Side-chain changes in a minibinder for 2-hydroxy-6-ketonona-2,4-dienedioic acid hydrolase

A lysine stood out among the largely hydrophobic strand residues of the binding site on 2-hydroxy-6-ketonona-2,4-dienedioic acid hydrolase from Pseudomonadota. The starting 63-residue minibinder formed a salt bridge to it and paired a strand with the target's backbone alongside, while two helices and a long connecting loop covered the surrounding surface. All complexes described here were modelled, and the binding outcomes are predictions from those models rather than measurements.

Target: MSYQPQTEAATSRFLNVDEGGRTLRIHINDCGDGKETVVMLHGSGPGATGWANFSRNIDPLVEAGYRVLLLDCPGWGKSDAIVNSGSRSDLNARILKSVVDQLGIDKVHLLGNSMGGHSAVAFTLSWPERVAKLVLMGGGTGRHEPVHADADRGHQAAERPVPRADH

Starting binder: SPEASRFGNMIVIDINPEDPEERARAIVEAMKALGMPLDDLDDDGFVELDRSQLRELIRELKQ

Predicted starting complex, target first:
Amino acid sequence: MSYQPQTEAATSRFLNVDEGGRTLRIHINDCGDGKETVVMLHGSGPGATGWANFSRNIDPLVEAGYRVLLLDCPGWGKSDAIVNSGSRSDLNARILKSVVDQLGIDKVHLLGNSMGGHSAVAFTLSWPERVAKLVLMGGGTGRHEPVHADADRGHQAAERPVPRADH
Amino acid sequence: SPEASRFGNMIVIDINPEDPEERARAIVEAMKALGMPLDDLDDDGFVELDRSQLRELIRELKQ
């Protein structure tokens, strides 16, 4: 059987997630059907999405037998925004928790870079029983989203327009 | 740490839910080693895994 490449359109799904007294429409790309799931969390910045950050890594992981799950964090990509009074990393982690709960995924390998790395850490500290391996990526430039400043910047980042260049 | 493996700018940490102090230490050490400072920069931070990192990630995930 030949492998069929994963595509953005065929893998797009939306879930309704309750957060902060609202129901948010949350976008994911759900790729492959492996028994073990790798979740990849994107960084910050204009135009960032799970697909934009990780699309070139999907097919090798799916071919290796993993399900790959990309989350557009609230306020990025095709996901609804919400004003958050707390940490951006904690918000992203709660959204991921709701997503994996709705999908019936008990345990994940969790990867993140930049903001996604801080979000992955927040998830792991809150729900360590849901994470088999945590994968953190650093940059060559030394520019990263700090964990403590994330709370202050989370309010600013959550309120920034995140342009969807593809639209 | 015996519960973490490094390959370039990628660190893989095995999460043991039974030991919160070791988990926290492994995470802090990984963040420090990767230069994930508390510094505030909003950078796109787009860092895809290259071919050898992806091969190593798959090897680590299968352990």

Each mutant was made from, and compared with, the best design so far, called the template. All changes were in the binder.

1. M36H and L54N were made together. Loop residue Met36 had rested on target Gly117, His118 and Leu136, and helical Leu54 on target Asn57, Pro60 and Leu61. The mutant was predicted to bind about as tightly as the template, which was retained. In a shifted pose, His36 met target Gly138 and Asn54 hydrogen-bonded to target Asn57, perhaps offsetting lost hydrophobic contact.

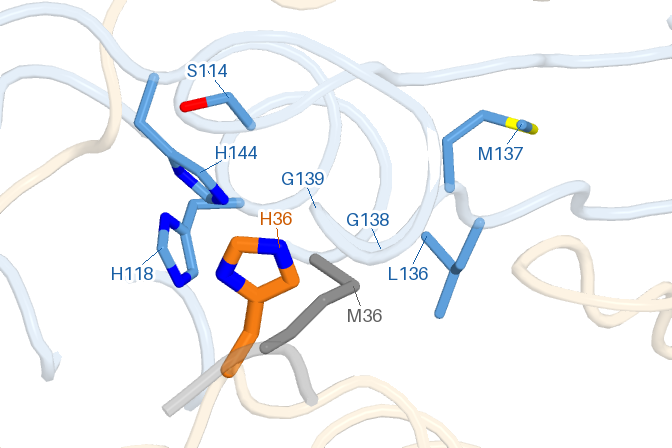
M36H near target His118, Leu136 and Gly138, with the old side chain gray, the new one orange and target residues blue. Here and below, any dashes link polar atoms that lie close in one sampled model; the text goes by what most predictions agree on, which may be fewer bonds.

2. I11P and L57K altered the strand and second helix. Ile11 had paired its backbone with target Leu136, and Leu57 had touched target Val135. The mutant was dropped, with far worse predicted binding. The pose was different: Pro11 paired with target Leu134, and Lys57 had no stable partner. Proline lacks an amide hydrogen and may have disrupted the strand register, although the lysine could also have contributed.

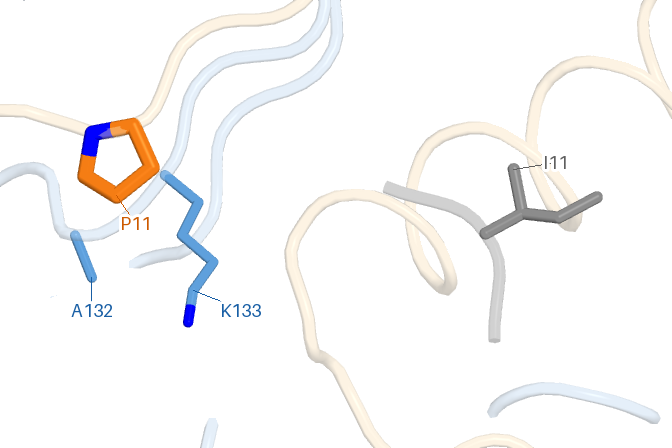
I11P near target Ala132 and Lys133, with the old binder superposed on the new pose.

3. D40S was combined with L61T. Loop residue Asp40 had formed a salt bridge with target Arg153, and helical Leu61 had lain against target Tyr66, His109 and Lys133. Set against the template, this was a much weaker predicted binder and was discarded. The pose shifted and Ser40 lost contact, while Thr61 kept its neighbours and hydrogen-bonded to Tyr66. That bond apparently could not repay the lost charge pair, the reduced hydrophobic bulk, or both.

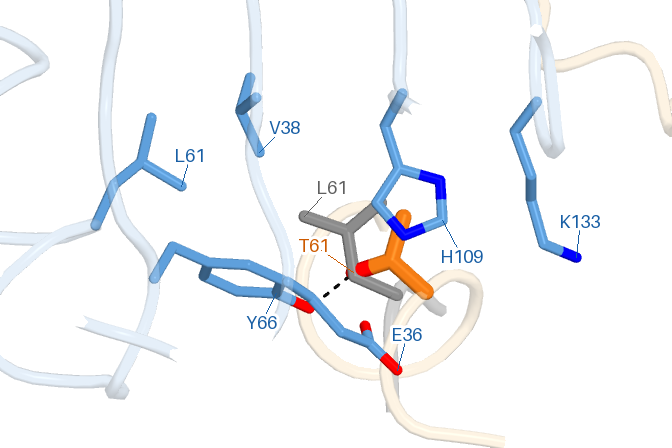
L61T near target Tyr66, His109 and Lys133.

4. I11L and L38I exchanged isomeric side chains. Ile11 had bonded to target Leu136 through its backbone; loop residue Leu38 had no lasting target contact. The mutant was expected to bind far less tightly and was set aside. Leu11 kept the pairing and Ile38 remained free, but the pose shifted, separating binder Pro17 from target Pro128 and Glu129, and binder Ile27 from target Leu134. The local contacts did not explain this movement.

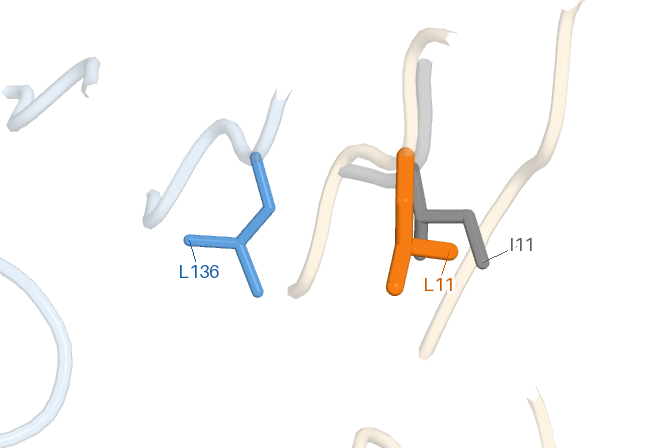
I11L beside target Leu136.

5. P37L replaced a loop proline that had only grazed target His118. The change was rejected, as predicted binding worsened. Leu37 reached target Leu136, Met137 and Gly138, but the binder shifted, and its Val12, Ile15 and Pro17 lost contacts along the target's Pro128–Lys133 stretch. The proline may have held the loop in a shape that let both regions engage.

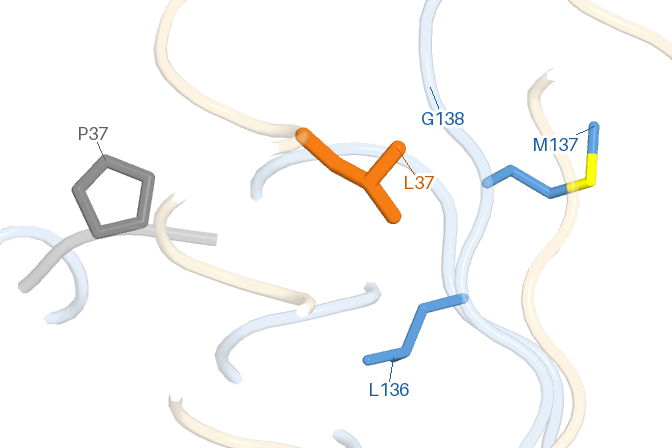
P37L near target Leu136, Met137 and Gly138, with the old binder superposed on the new pose.

6. D42Y changed a loop aspartate with no persistent target partner. Compared with the template, the mutant was a stronger predicted binder, and it became the new template. Tyr42 lay against target Met115 and Arg160, and in the adjusted pose binder Val47 gained a backbone hydrogen bond to target Asn53. The ring probably supplied a broad packing surface that the small, charged aspartate lacked.

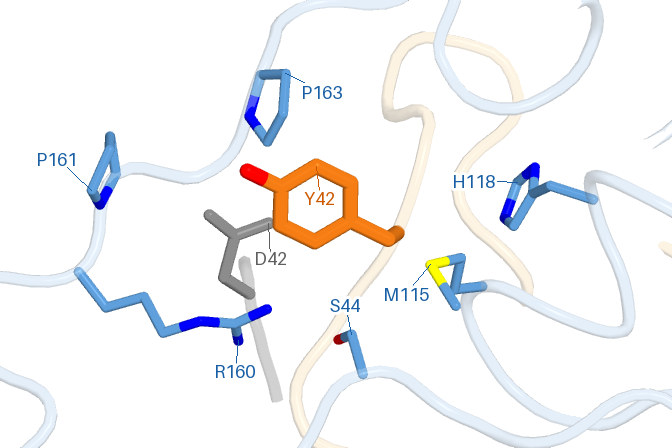
D42Y near target Met115, His118 and Arg160, with the old binder superposed on the new pose.

7. D14E was paired with L57K. Strand residue Asp14 had formed the salt bridge to target Lys133, and Leu57 had covered target Val135. The mutant was predicted to bind far less tightly and was not kept. It could not be placed reliably on the target. Since glutamate preserved the charge, a lysine facing hydrophobic surface was the likelier cause, as mutant 2 also hinted, but L57K was never tested alone.

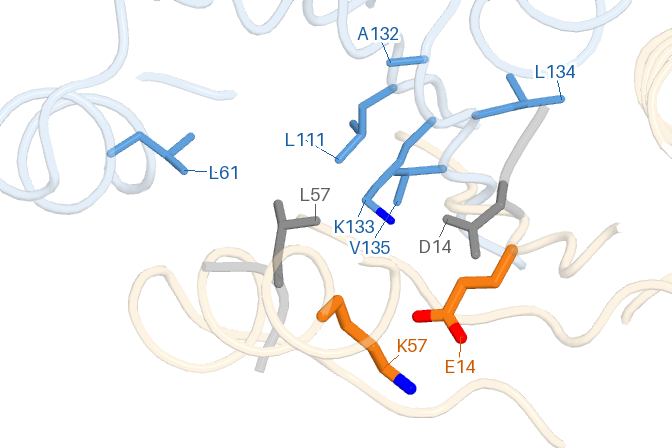
D14E and L57K near target Lys133 and Val135, with the mutant superposed on the template's pose.

8. I13D replaced a strand isoleucine that had met target Leu134 through both backbone pairing and side-chain contact. It was dropped for a large loss in predicted binding. No dependable arrangement of the complex emerged. Aspartate is a poor strand former, and burying its charge against leucine would probably have been costly.

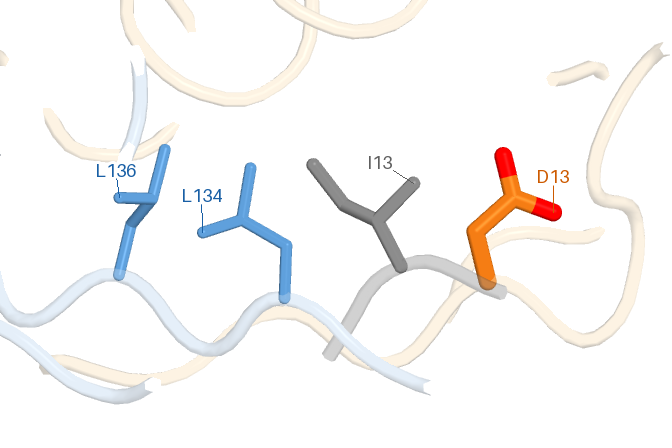
I13D near target Leu134 and Leu136, with the mutant superposed on the template's pose.

9. L41T and E48P both lay in the long loop. Leu41 had brushed target Arg88, Ser89, Met115 and His118, and Glu48 had formed a salt bridge with target Arg56. The mutant was a stronger predicted binder than the template and replaced it. Neither new side chain made much contact, but binder Asp40 gained hydrogen bonds to target Ser87 and the backbone of Arg88 and Ser89. Either change may have reshaped the loop enough to outweigh the lost salt bridge.

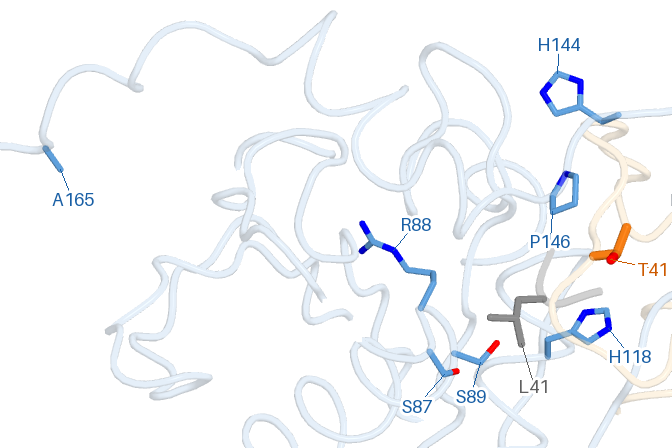
L41T near target Ser87, Arg88, Ser89 and His118.

10. L49H changed a loop leucine that had touched target Leu111 and Met137 and bonded through its backbone to target Asn57. Taken alone, it was expected to weaken binding greatly, so the template stood. His49 lost those interactions and lay against target Arg56. The polar ring seemed ill suited to the hydrophobic patch that leucine had covered.

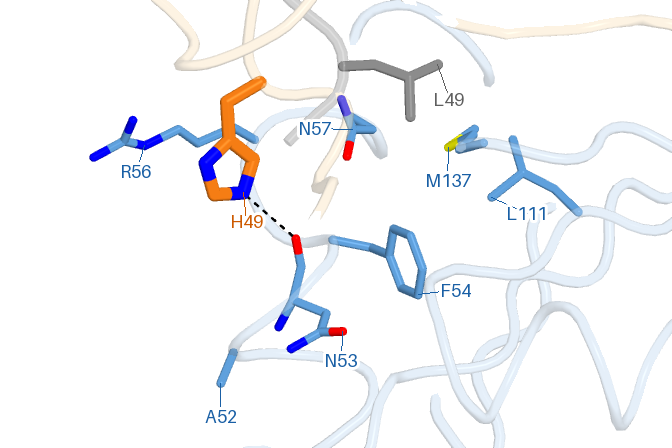
L49H near target Arg56, Asn57, Leu111 and Met137.

11. D43Y replaced a loop aspartate whose backbone had bonded to target Ser114. Predicted binding showed no real gain or loss, and the change was not adopted. Tyr43 kept that bond, added hydrogen bonds to the backbone of target Ser114 and Met137, and reached target Gly138, Gly139 and His144. Why these additions brought no benefit was unclear.

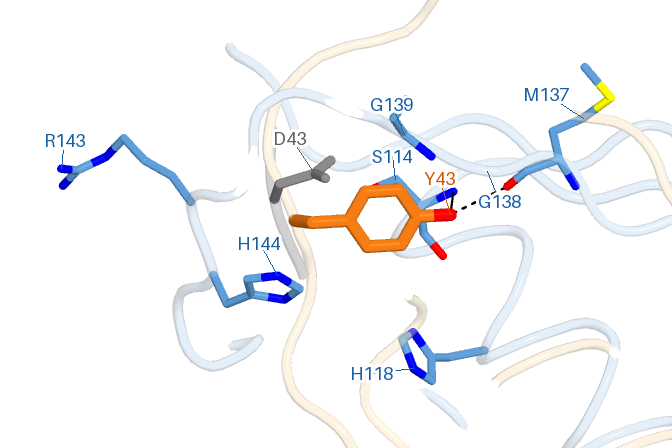
D43Y near target Ser114, Met137, Gly138, Gly139 and His144.

12. L54V shortened the helical residue resting on target Asn57, Pro60 and Leu61. The mutant was a roughly equivalent predicted binder, leaving the template unchanged. Val54 retained Asn57 and Pro60 but lost target Leu61. Together with mutant 1, this suggested that the position did not need leucine's full reach.

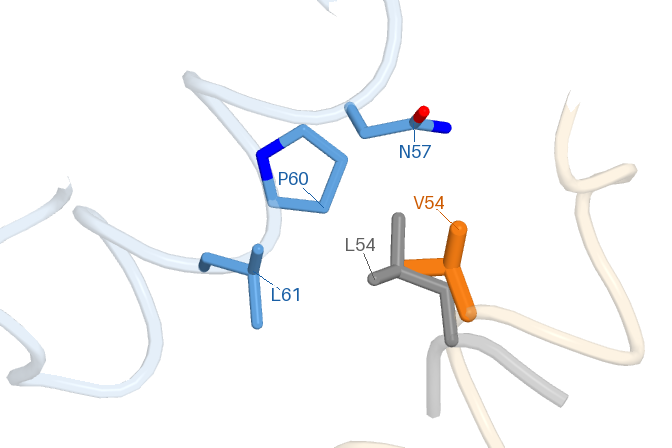
L54V near target Asn57, Pro60 and Leu61.

13. M31A truncated a methionine in the first helix that had touched target Val121. The mutant was expected to bind less tightly and was set aside. Ala31 made no lasting contact, and binder Tyr42 lost a hydrogen bond to target Ser89. Methionine had probably filled hydrophobic space that a methyl group could not span.

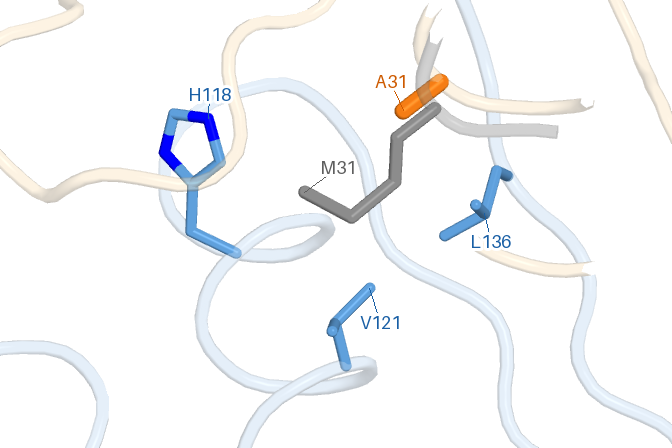
M31A near target His118, Val121 and Leu136.

14. D40E and Y42R were made together in the loop. Asp40 had hydrogen-bonded to target Ser87, Arg88 and Ser89; Tyr42 had lain against target Arg88, Met115 and His118 and bonded to Ser89. The pair was dropped, with worse predicted binding. Glu40 preserved the hydrogen bonds, whereas Arg42 found no stable partner. Loss of the aromatic ring was the likelier cause, consistent with mutant 6.

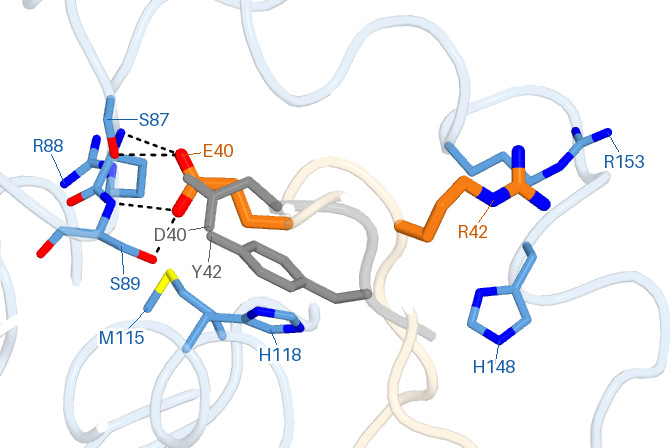
D40E and Y42R near target Ser87, Arg88, Ser89, Met115 and His118.

15. D40S and D43N neutralised two loop aspartates, which had bonded to the target's Ser87–Ser89 segment and Ser114 respectively. Relative to the template, the mutant was a weaker predicted binder and was discarded. Those bonds disappeared, leaving Ser40 only marginally near target His118 and Asn43 near target Ser44. Because position 43 had tolerated an uncharged tyrosine, the missing carboxylate at 40 plausibly mattered more, although the changes were not separated.

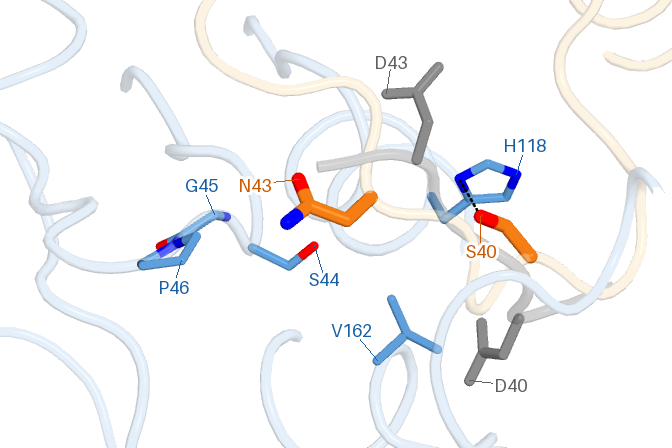
D40S and D43N near target Ser44 and His118, with the old binder superposed on the new pose.

16. I13H was combined with K62R. Ile13 had paired with and rested on target Leu134, and helical Lys62 had touched target Tyr66. The mutant was predicted to bind less tightly and was not kept. His13 preserved the backbone pairing but lost the side-chain contact, and Arg62 merely skimmed target Ala64 and Tyr66. As in mutant 8, polarity at 13 appeared unfavourable, though K62R may have shared the cost.

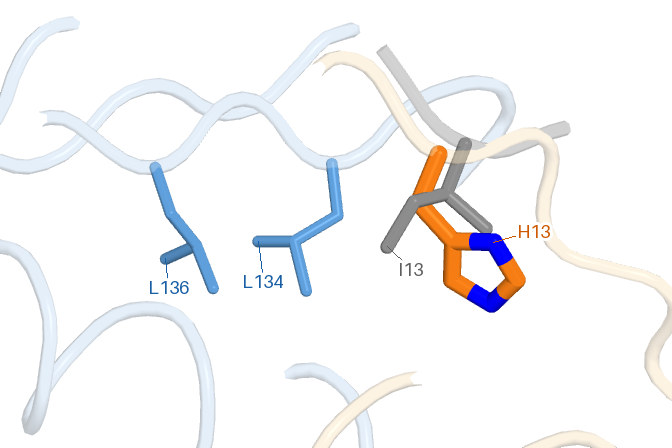
I13H near target Leu134 and Leu136.

17. M10V changed a strand methionine lying across target Val135 and Met137. Predicted binding neither rose nor fell appreciably, and methionine was retained. Val10 made only slight contact there, while binder Phe46 gained contacts with target Phe54 and Asn113. These gains, or valine's preference for strands, may have compensated for the shorter side chain.

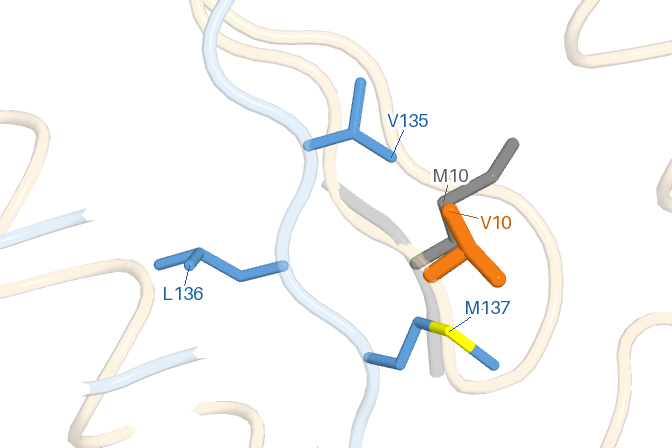
M10V near target Val135, Leu136 and Met137.

18. V47Y and L49P altered the end of the loop. Val47 had lightly touched target Asn113 and Met137–Gly140; Leu49 had covered target Leu111 and Met137 and bonded to target Asn57. Set against the template, the mutant was a stronger predicted binder and succeeded it. Tyr47 spread over target Asn113, Ser114 and Met137–Gly139, its backbone bonding to Asn113. Pro49 kept leucine's interactions and added contact with target Phe54. The aromatic ring probably fitted the glycine-rich surface while proline stiffened the loop, but their contributions were not isolated.

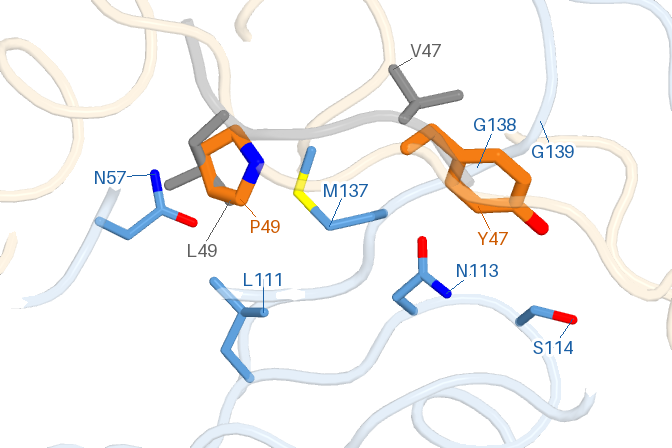
V47Y and L49P near target Asn57, Leu111, Asn113 and Met137–Gly139.

19. M10W was paired with T41N. Met10 had spanned target Val135 and Met137, and Thr41 had just reached target His118. The mutant was expected to bind far less tightly and was rejected. Trp10 touched only Met137, Asn41 had no lasting contact, and binder Pro49 lost target Leu111. Tryptophan may have crowded a space that accepted methionine or valine, although asparagine could equally have disturbed the loop.

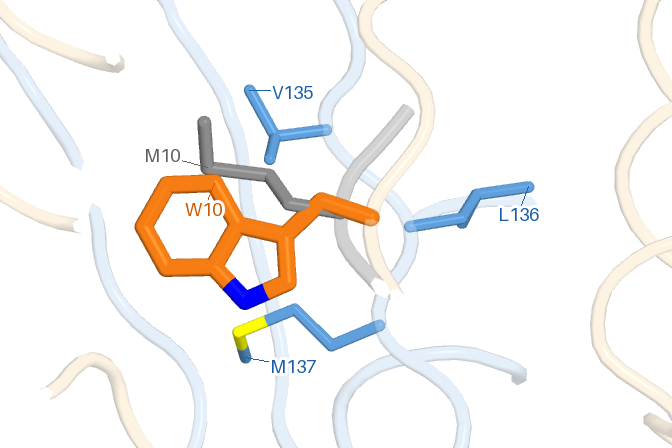
M10W near target Val135, Leu136 and Met137.

The best design was mutant 18, which carried L41T, D42Y, V47Y, E48P and L49P. Its interface was modelled with confidence, and its predicted binding was far stronger than that of the starting design.

Final binder: SPEASRFGNMIVIDINPEDPEERARAIVEAMKALGMPLDDTYDDGFYPPDRSQLRELIRELKQ

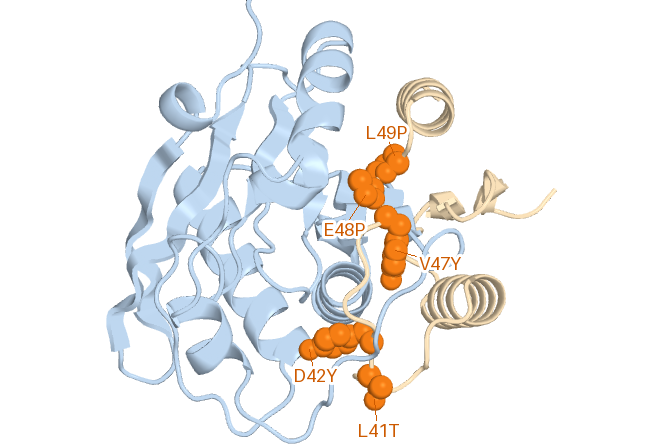
The final complex, with the target pale blue, the binder pale orange and side chains differing from the start as orange spheres.

Overall, the predictions favoured a binder strand paired with target Ala132–Gly138, keeping isoleucine at binder positions 11 and 13 and aspartate at 14 opposite target Lys133. They favoured hydrophobic side chains at 31 against target Val121 and, less certainly, at 57 and 61 against target Val135 and Tyr66. In the long loop, the preferred combination was proline at 37, a carboxylate at 40 for target Ser87–Ser89, tyrosine at 42 by target Met115 and His118, tyrosine at 47 over target Gly138 and Gly139, and nonpolar proline at 49 against target Leu111 and Met137, with Thr41 and Pro48 alongside. Binder positions 10 and 54 tolerated valine, and 43 tolerated tyrosine. The predictions argued against polar or charged residues at 13 and 49, shortening 31, and replacing Pro37 with leucine. On the weaker evidence of paired changes, they also disfavoured proline at 11, serine at 40, arginine at 42, lysine at 57 and tryptophan at 10.